A phenylalanine sat on a helix of our target, a bacterial ABM domain-containing protein, in a site where leucines and methionines were accompanied by charged side chains. Facing it was a helical minibinder of 94 residues.

Here was the target: MPYTVSAILRVKKRYLNEFNKRIRRHARNSVTKEPGCISFEVSVADSDPQKFLLYEVYIDEDAFKTHTEMPFMIKHLKETAVMMDGELELLSFWSRVISPTK

And here was the starting binder: MKNKKLSKDRSYQLAFYFLQKFIIGVSNEDSEEYEESVFKDFKKIFKEFNITIKEAQDIFENVFKFLSKLDPELAEKVDPKFKKFLKRYAKELQ

Co-folded model of the target and the binder:
Amino acid sequence: MPYTVSAILRVKKRYLNEFNKRIRRHARNSVTKEPGCISFEVSVADSDPQKFLLYEVYIDEDAFKTHTEMPFMIKHLKETAVMMDGELELLSFWSRVISPTK
Amino acid sequence: MKNKKLSKDRSYQLAFYFLQKFIIGVSNEDSEEYEESVFKDFKKIFKEFNITIKEAQDIFENVFKFLSKLDPELAEKVDPKFKKFLKRYAKELQ
């Protein structure tokens, strides 16, 4: 059963351009380098340009564990940590019930 | 308190959750306000899942070993914060 991870991050205003570059690279790394990563979507909140929603889908929970153990993941976390404006607002895990096509 | 059981997969999710919070902390001011907020969350979650001190030590020992291989300098900054939280939490259980 596909495994979904969602996170809400708040990024310091002075780091918005840099974070945008890094999160795009990170999402591409996951999708291209991890066979178990189905999708990695990043959205910005309409009402708050500093708030980002990450919505990630993996083929299963073991695939997510593999994602967290990738060297590029640890590098990404370390490099972006200074950019965070406070504590993680959300990090939650889900089993995907349905994904309609068309 | 809900009678939730800690699964092997849930243990890893919790470890990763707090690892990120600790990395953010050591990379910024690591203010007293931030640390207290993270500890409040730590207490709430560990009580909710009935995580024992021994279980918490095992969970984070594995994550620390992994982090130490990839970035030992970061691991040296993060590990003391986790140990501090465990010590504080253990005192509150007595």
């Amino acid at each position: 059963m596909p495994y979904t991870v969602s996170a809400i991050l708040r990024v310091k205003k002075r780091y918005l351009n840099e974070f945008n570059k890094r999160i795009r690279r990170h999402a591409r790394n996951s999708v291209t380098k991890e066979p178990g990563c189905i999708s990695f979507e990043v959205s910005v909140a309409d009402s708050d340009p500093q708030k980002f929603l990450l919505y990630e889908v993996y083929i299963d929970e073991d695939a997510f564990k593999t994602h967290t153990e990738m060297p590029f993941m640890i590098k990404h976390l370390k490099e972006t940590a200074v950019m965070m404006d406070g504590e993680l607002e959300l990090l939650s895990f889900w089993s995907r019930v349905i994904s309609p096509t068309k | 308190m809900k009678n939730k059981k800690l699964s092997k997969d849930r243990s890893y999710q919790l470890a990763f959750y707090f690892l990120q919070k600790f990395i953010i902390g050591v990379s910024n001011e690591d203010s007293e306000e931030y640390e207290e907020s993270v500890f409040k969350d730590f207490k709430k979650i560990f009580k909710e899942f009935n995580i024992t001190i021994k279980e918490a030590q095992d969970i984070f020992e594995n994550v620390f070993k992994f982090l130490s291989k990839l970035d030992p300098e970061l691991a040296e900054k993060v590990d003391p914060k986790f140990k501090k939280f465990l010590k504080r939490y253990a005192k509150e259980l007595q």

Every structure and binding effect that follows was computed, and none was measured. All mutations were in the binder, each variant being built on the running best.

## Variant 1

Scoring of D9S, K21V and N28H placed them above the starting design in predicted binding. On helix 1, S9 replaced an acid near target E61 and D62 with a hydrogen bond to E61, plausibly easing repulsion. V21 gave up a salt bridge to target E87, and loop residue H28 traded hydrogen bonds with target K12 and A81 for one to the M84 backbone. All three were carried forward.

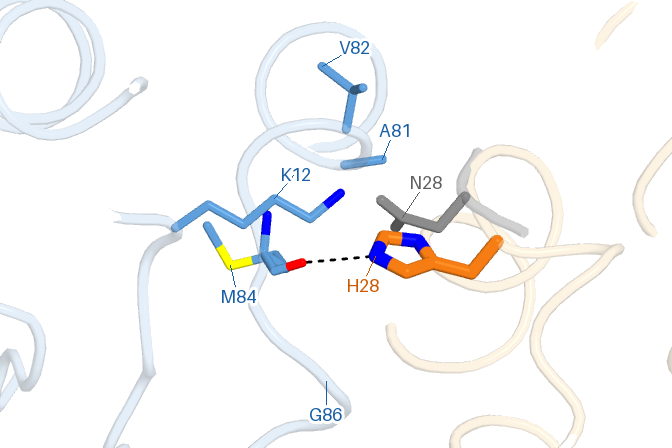
N28H, old side chain gray and new orange, with target K12, A81 and M84 in blue. Dashes in these pictures mark polar contacts in a single prediction; only those that persist from model to model count as bonds in the text.

## Variant 2

Engineered into the running best, S9A and I24Y greatly loosened predicted binding. A9 lost the hydrogen bond to target E61. Y24 still met target A81 and M84, but neighbouring binder residues lost contacts, perhaps displaced by its ring.

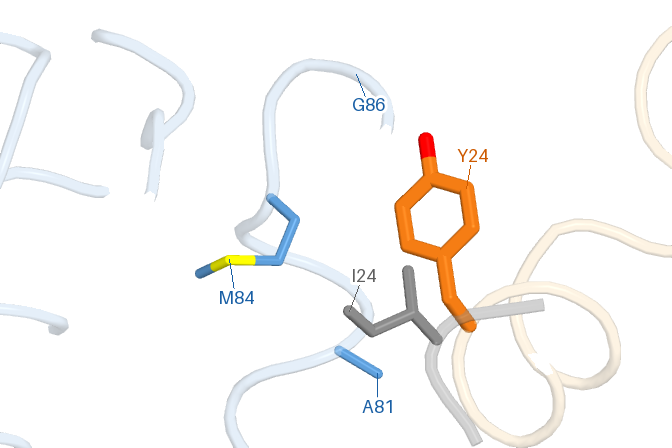
I24Y beside target A81, M84 and G86.

## Variant 3

Applied to this binder, S9D, I24M and H28K were predicted to be highly detrimental. No reliable pose emerged. Restoring an acid near target E61 may have hurt, but both residues touching target M84 had changed too.

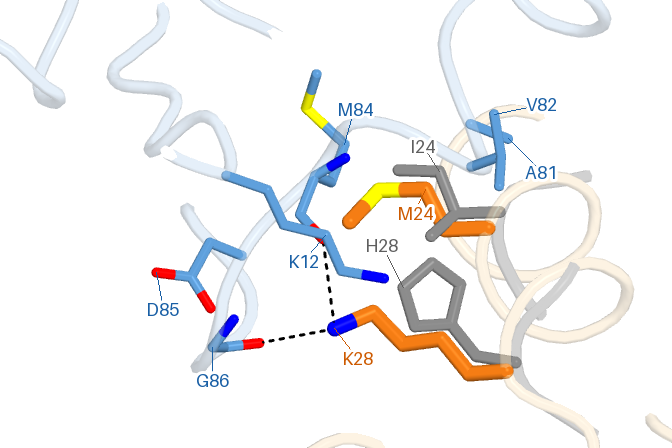
H28K and I24M with target K12, A81 and M84.

## Variant 4

Grafting S9K and F16Y onto the running best sharply loosened its modelled grip. On helix 1, F16 had rested against target F64, T68, M73 and L91. Tyrosine kept those partners, but its hydroxyl may have suited that oily patch poorly. K9 lost serine's hydrogen bond to target E61 without forming a salt bridge.

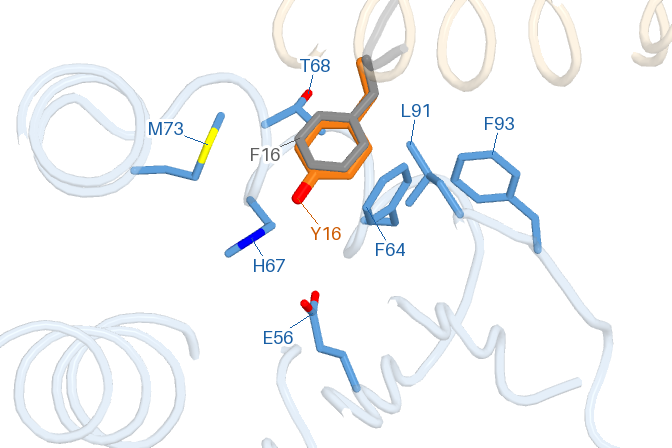
F16Y among target F64, T68, M73 and L91.

## Variant 5

Scoring of Y17D and F66I put predicted binding far below the running best, with no dependable pose. Binder Y17, on helix 1, had covered target L91, and binder F66, on helix 3, had met target E69 and I74. An acid was probably a poor partner for leucine.

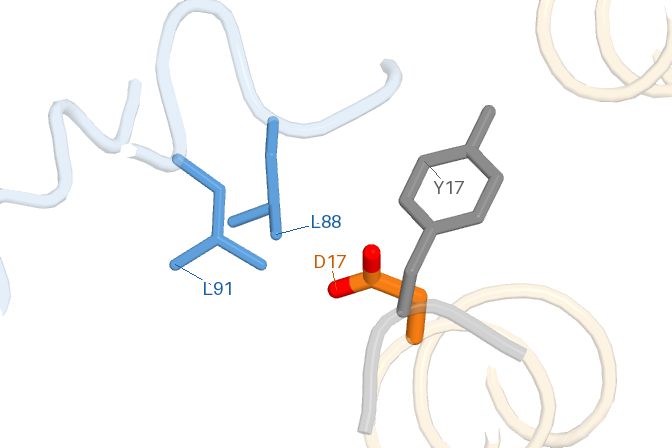
Y17D near target L88 and L91.

## Variant 6

Built into the running best, F16L, Y17P and L67I weakened computed binding severely, leaving the pose uncertain. Both rings facing target L91 were gone, and proline probably disturbed helix 1. The helix 3 mutation altered a contact with target I74 as well.

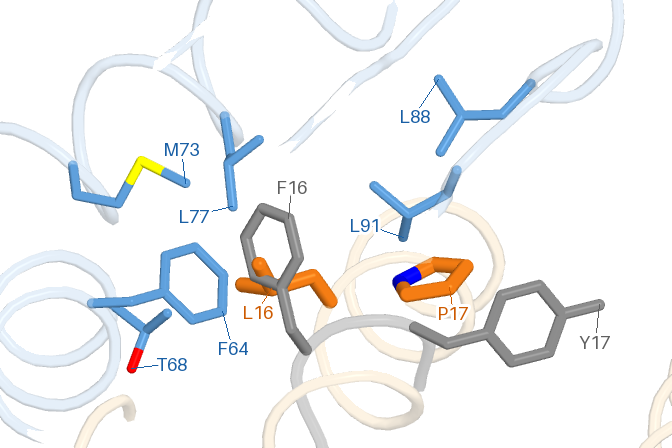
F16L and Y17P with target F64, M73 and L91.

## Variant 7

Applied together, Y17A, S37R and F66Y were predicted to do great harm. A17 hardly reached target L91, and Y66 lost target I74, suggesting thinner hydrophobic packing in two places. On helix 2, R37 exchanged a hydrogen bond to target E87 for one to the G86 backbone.

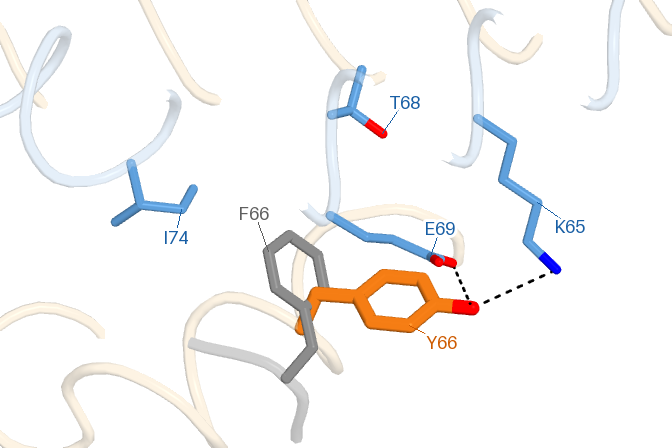
F66Y beside target E69 and I74.

## Variant 8

Grafting on Y12M, H28L and D71T left the predicted grip far weaker and the binder's placement unclear. The old side chains had all made polar contacts: Y12, on helix 1, with target D62, and loop residues H28 and D71 with target M84 and K78, respectively. Their loss was a plausible cause.

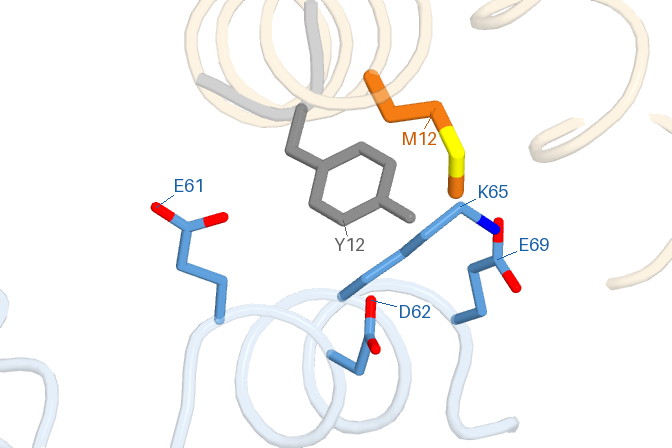
Y12M, with the variant laid onto the earlier design's pose, near target E61, D62 and K65.

## Variant 9

Scoring of Q13V, Y17K and L19V placed modelled binding far below the running best, without a trustworthy pose. Binder Q13 had hydrogen-bonded to target Y3, and binder L19 had touched target I74 and L77. Besides losing a ring, helix 1 gained two valines, which generally favor helices less.

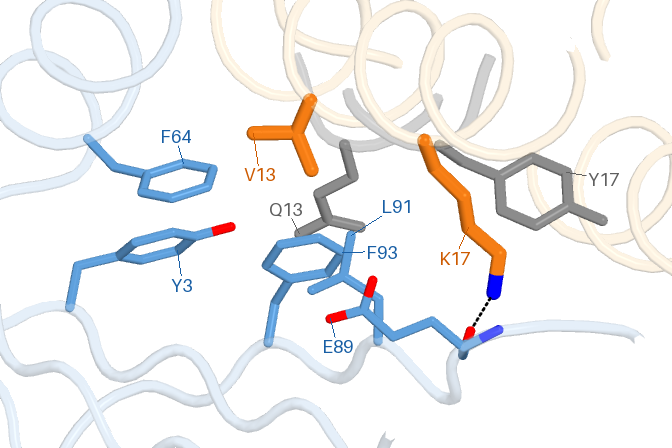
Q13V and Y17K with target Y3, L91 and F93.

## Variant 10

Engineered into helix 3, F66Y and L67M loosened predicted binding. Both original residues had leaned on target I74. Y66 kept only target E69 and M67 found no lasting partner, so uncovering that isoleucine was the likely cost.

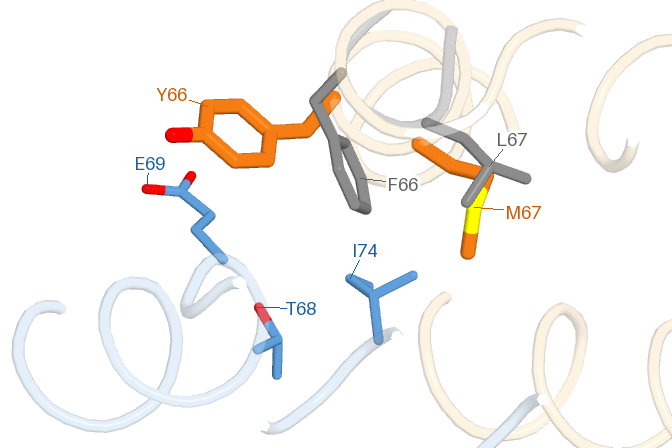
F66Y and L67M near target T68, E69 and I74.

## Variant 11

Applied to helix 1, Q13L, F16H and I24V were predicted to be very damaging. No pose was secure enough to interpret, though leucine could not repeat glutamine's hydrogen bond to target Y3, and histidine offered the hydrophobic patch a more polar ring.

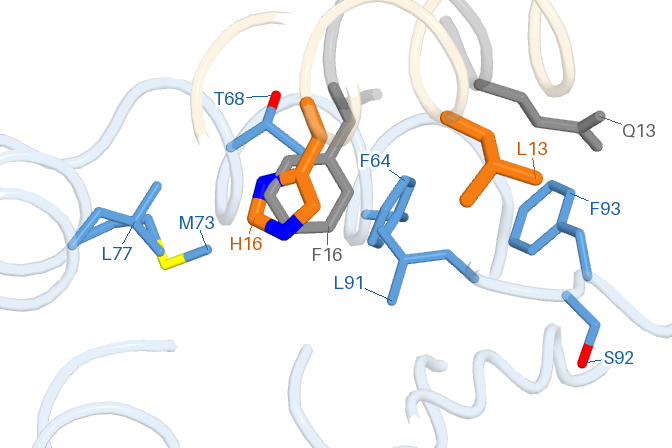
F16H and Q13L with target F64, M73, L91 and F93.

## Variant 12

Grafting K8R and I24R onto helix 1 improved the predicted grip. R8 kept the salt bridge to target D62, while R24 moved from target A81 and M84 to L88, presumably using its long hydrocarbon stem. Elsewhere, binder K40 gained a salt bridge to target E87, and binder Y17 reached target L90. Both mutations were kept, their contributions unseparated.

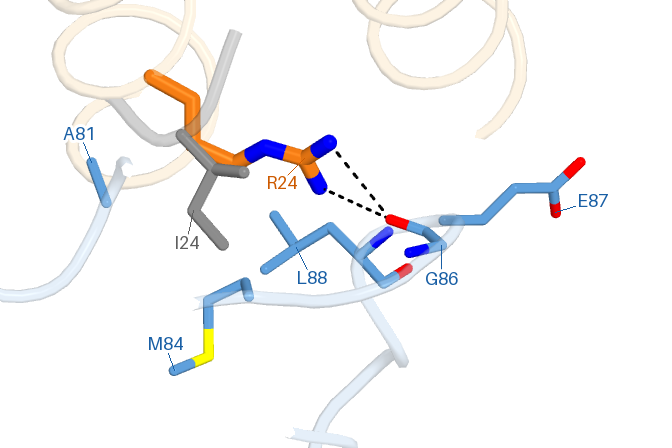
I24R with target A81, M84 and L88.

## Variant 13

Scoring of S9N, Y12R and F16M put expected binding far below the running best. N9 preserved the hydrogen bond that serine by then made to target Y3. R12 gained a salt bridge to target E61 but lost D62 and K65, and M16 lost target M73. The new charge pair apparently could not replace two rings.

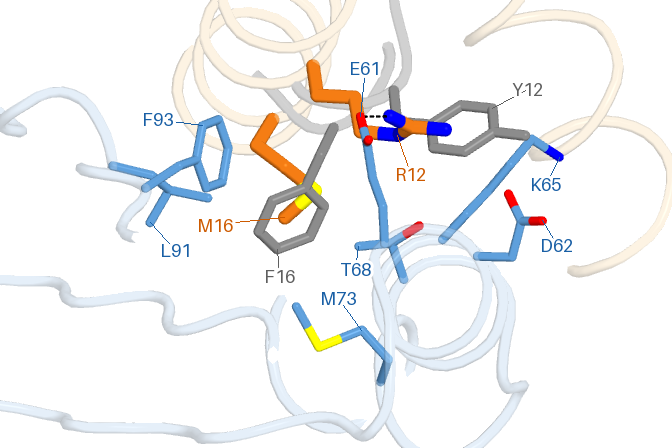
F16M and Y12R with target E61, D62, K65 and M73.

## Variant 14

Introduced into the running best, L19F, F66Y and L70K greatly weakened predicted binding. The original residues had together covered target E69, P71, I74 and L77. Extra bulk and polarity may have fitted badly there, but no convincing pose was available to show it.

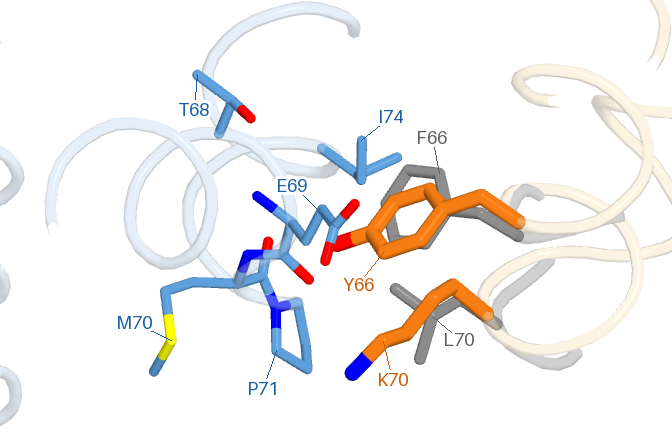
F66Y and L70K, with the variant laid onto the earlier design's pose, near target E69, P71 and I74.

## Variant 15

Applied to this binder, Q20I, V38I and L70V were predicted to be beneficial. On helix 1, I20 kept glutamine's contact with target L77, probably as a better hydrophobic match. Position 38, on helix 2, had no stable target contact before or after, and V70, on helix 3, let go of target P71. Binder I23 and I45 gained target I74 and L88, respectively. All three mutations went forward.

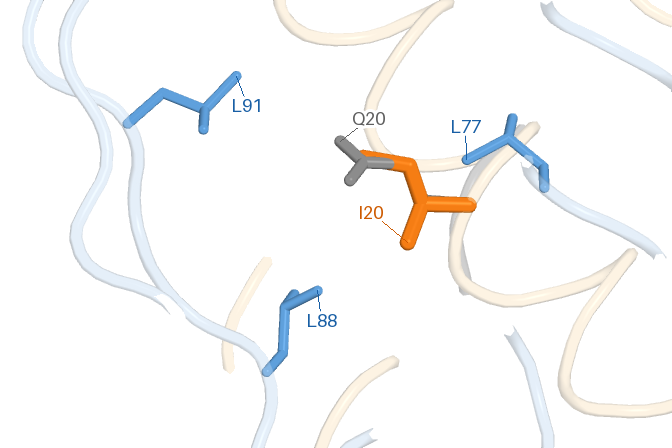
Q20I among target L77, L88 and L91.

## Variant 16

Grafting on V21A, K44P and L74V loosened the computed grip. Binder K44 had paired with target E87, hydrogen-bonded to the L88 backbone and touched L90. Proline lost all of that and may have bent helix 2. A21 only grazed target L88, although V74, on helix 4, settled against target K78.

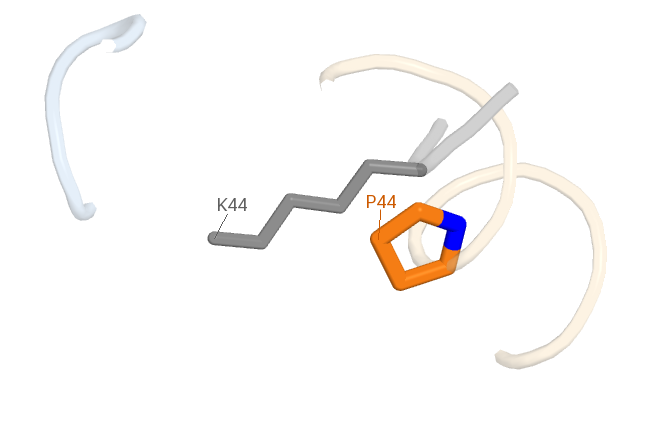
K44P, with the old binder laid onto the new pose and no target residue close enough to draw.

## Variant 17

Scoring of R8Y, S9H and F16M placed predicted binding far below the running best. Salt bridges from R8 to target E61 and D62 gave way to hydrogen bonds from H9 and Y8, probably a poorer answer to two acids. M16 again lost target M73.

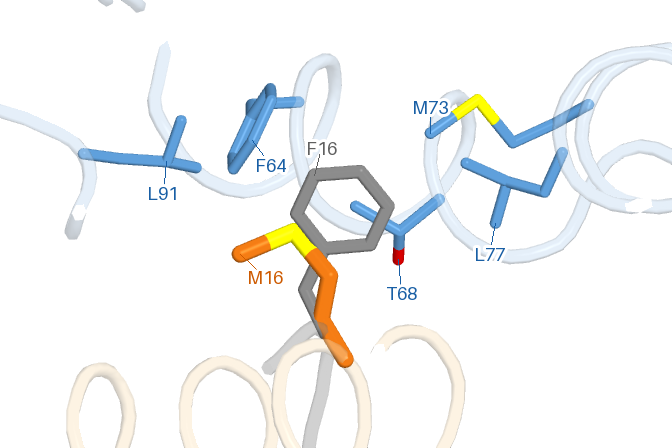
F16M among target F64, T68, M73 and L91.

## Variant 18

Engineered into the running best, I20A and F66L loosened modelled binding. A20 no longer reached target L77, whereas L66 retained target E69 and I74. That pointed toward the shortened side chain at position 20, though neither mutation was tried alone.

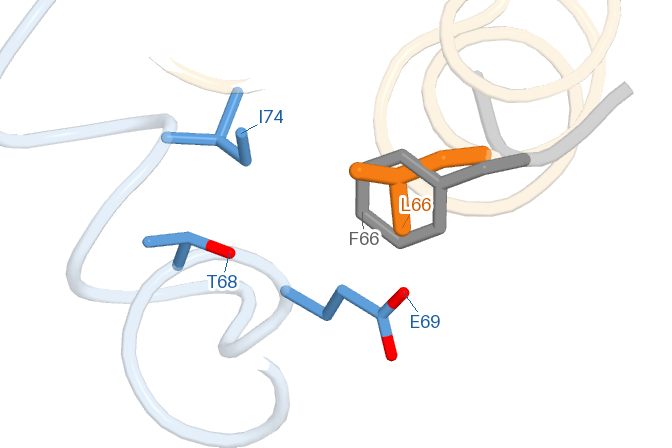
F66L beside target T68, E69 and I74.

## What this target wanted

The overall best was variant 15, predicted to bind far better than the start, with a confidently modelled interface. It carried K8R, D9S, Q20I, K21V, I24R, N28H, V38I and L70V.

Here was its sequence: MKNKKLSRSRSYQLAFYFLIVFIRGVSHEDSEEYEESIFKDFKKIFKEFNITIKEAQDIFENVFKFLSKVDPELAEKVDPKFKKFLKRYAKELQ

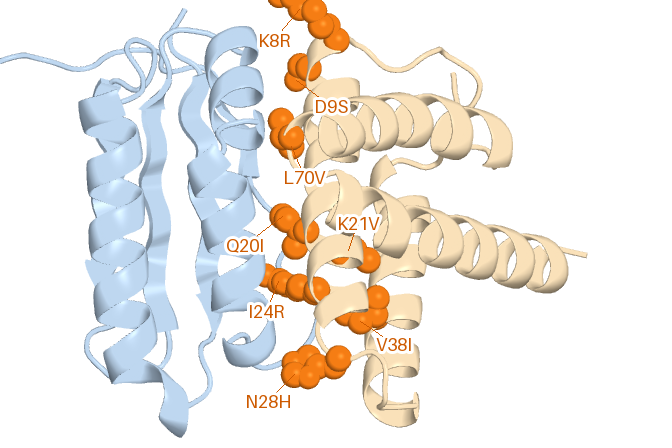
The final complex, target pale blue and binder pale orange, with side chains that differ from the start as orange spheres.

Because mutations came in groups, the lessons for single positions were inferences. The predictions favored an interface carried by helix 1, with phenylalanine at 16 against target F64 and M73, tyrosine at 17 over target L91, and isoleucine at 20 against target L77. Near target E61, D62 and Y3, they favored a positive charge at binder position 8, a small neutral hydrogen bonder at 9, tyrosine at 12 and glutamine at 13. Binder position 24 accommodated arginine, which ended up against target A81 and M84 with a salt bridge to E89.

Support came from binder K44 pairing with target E87 and binder F66 covering target I74. The predictions went against variants that put an acid at binder position 9, replaced the rings at 12, 16, 17 or 66, shortened residue 20 to alanine, or placed proline in an interface helix.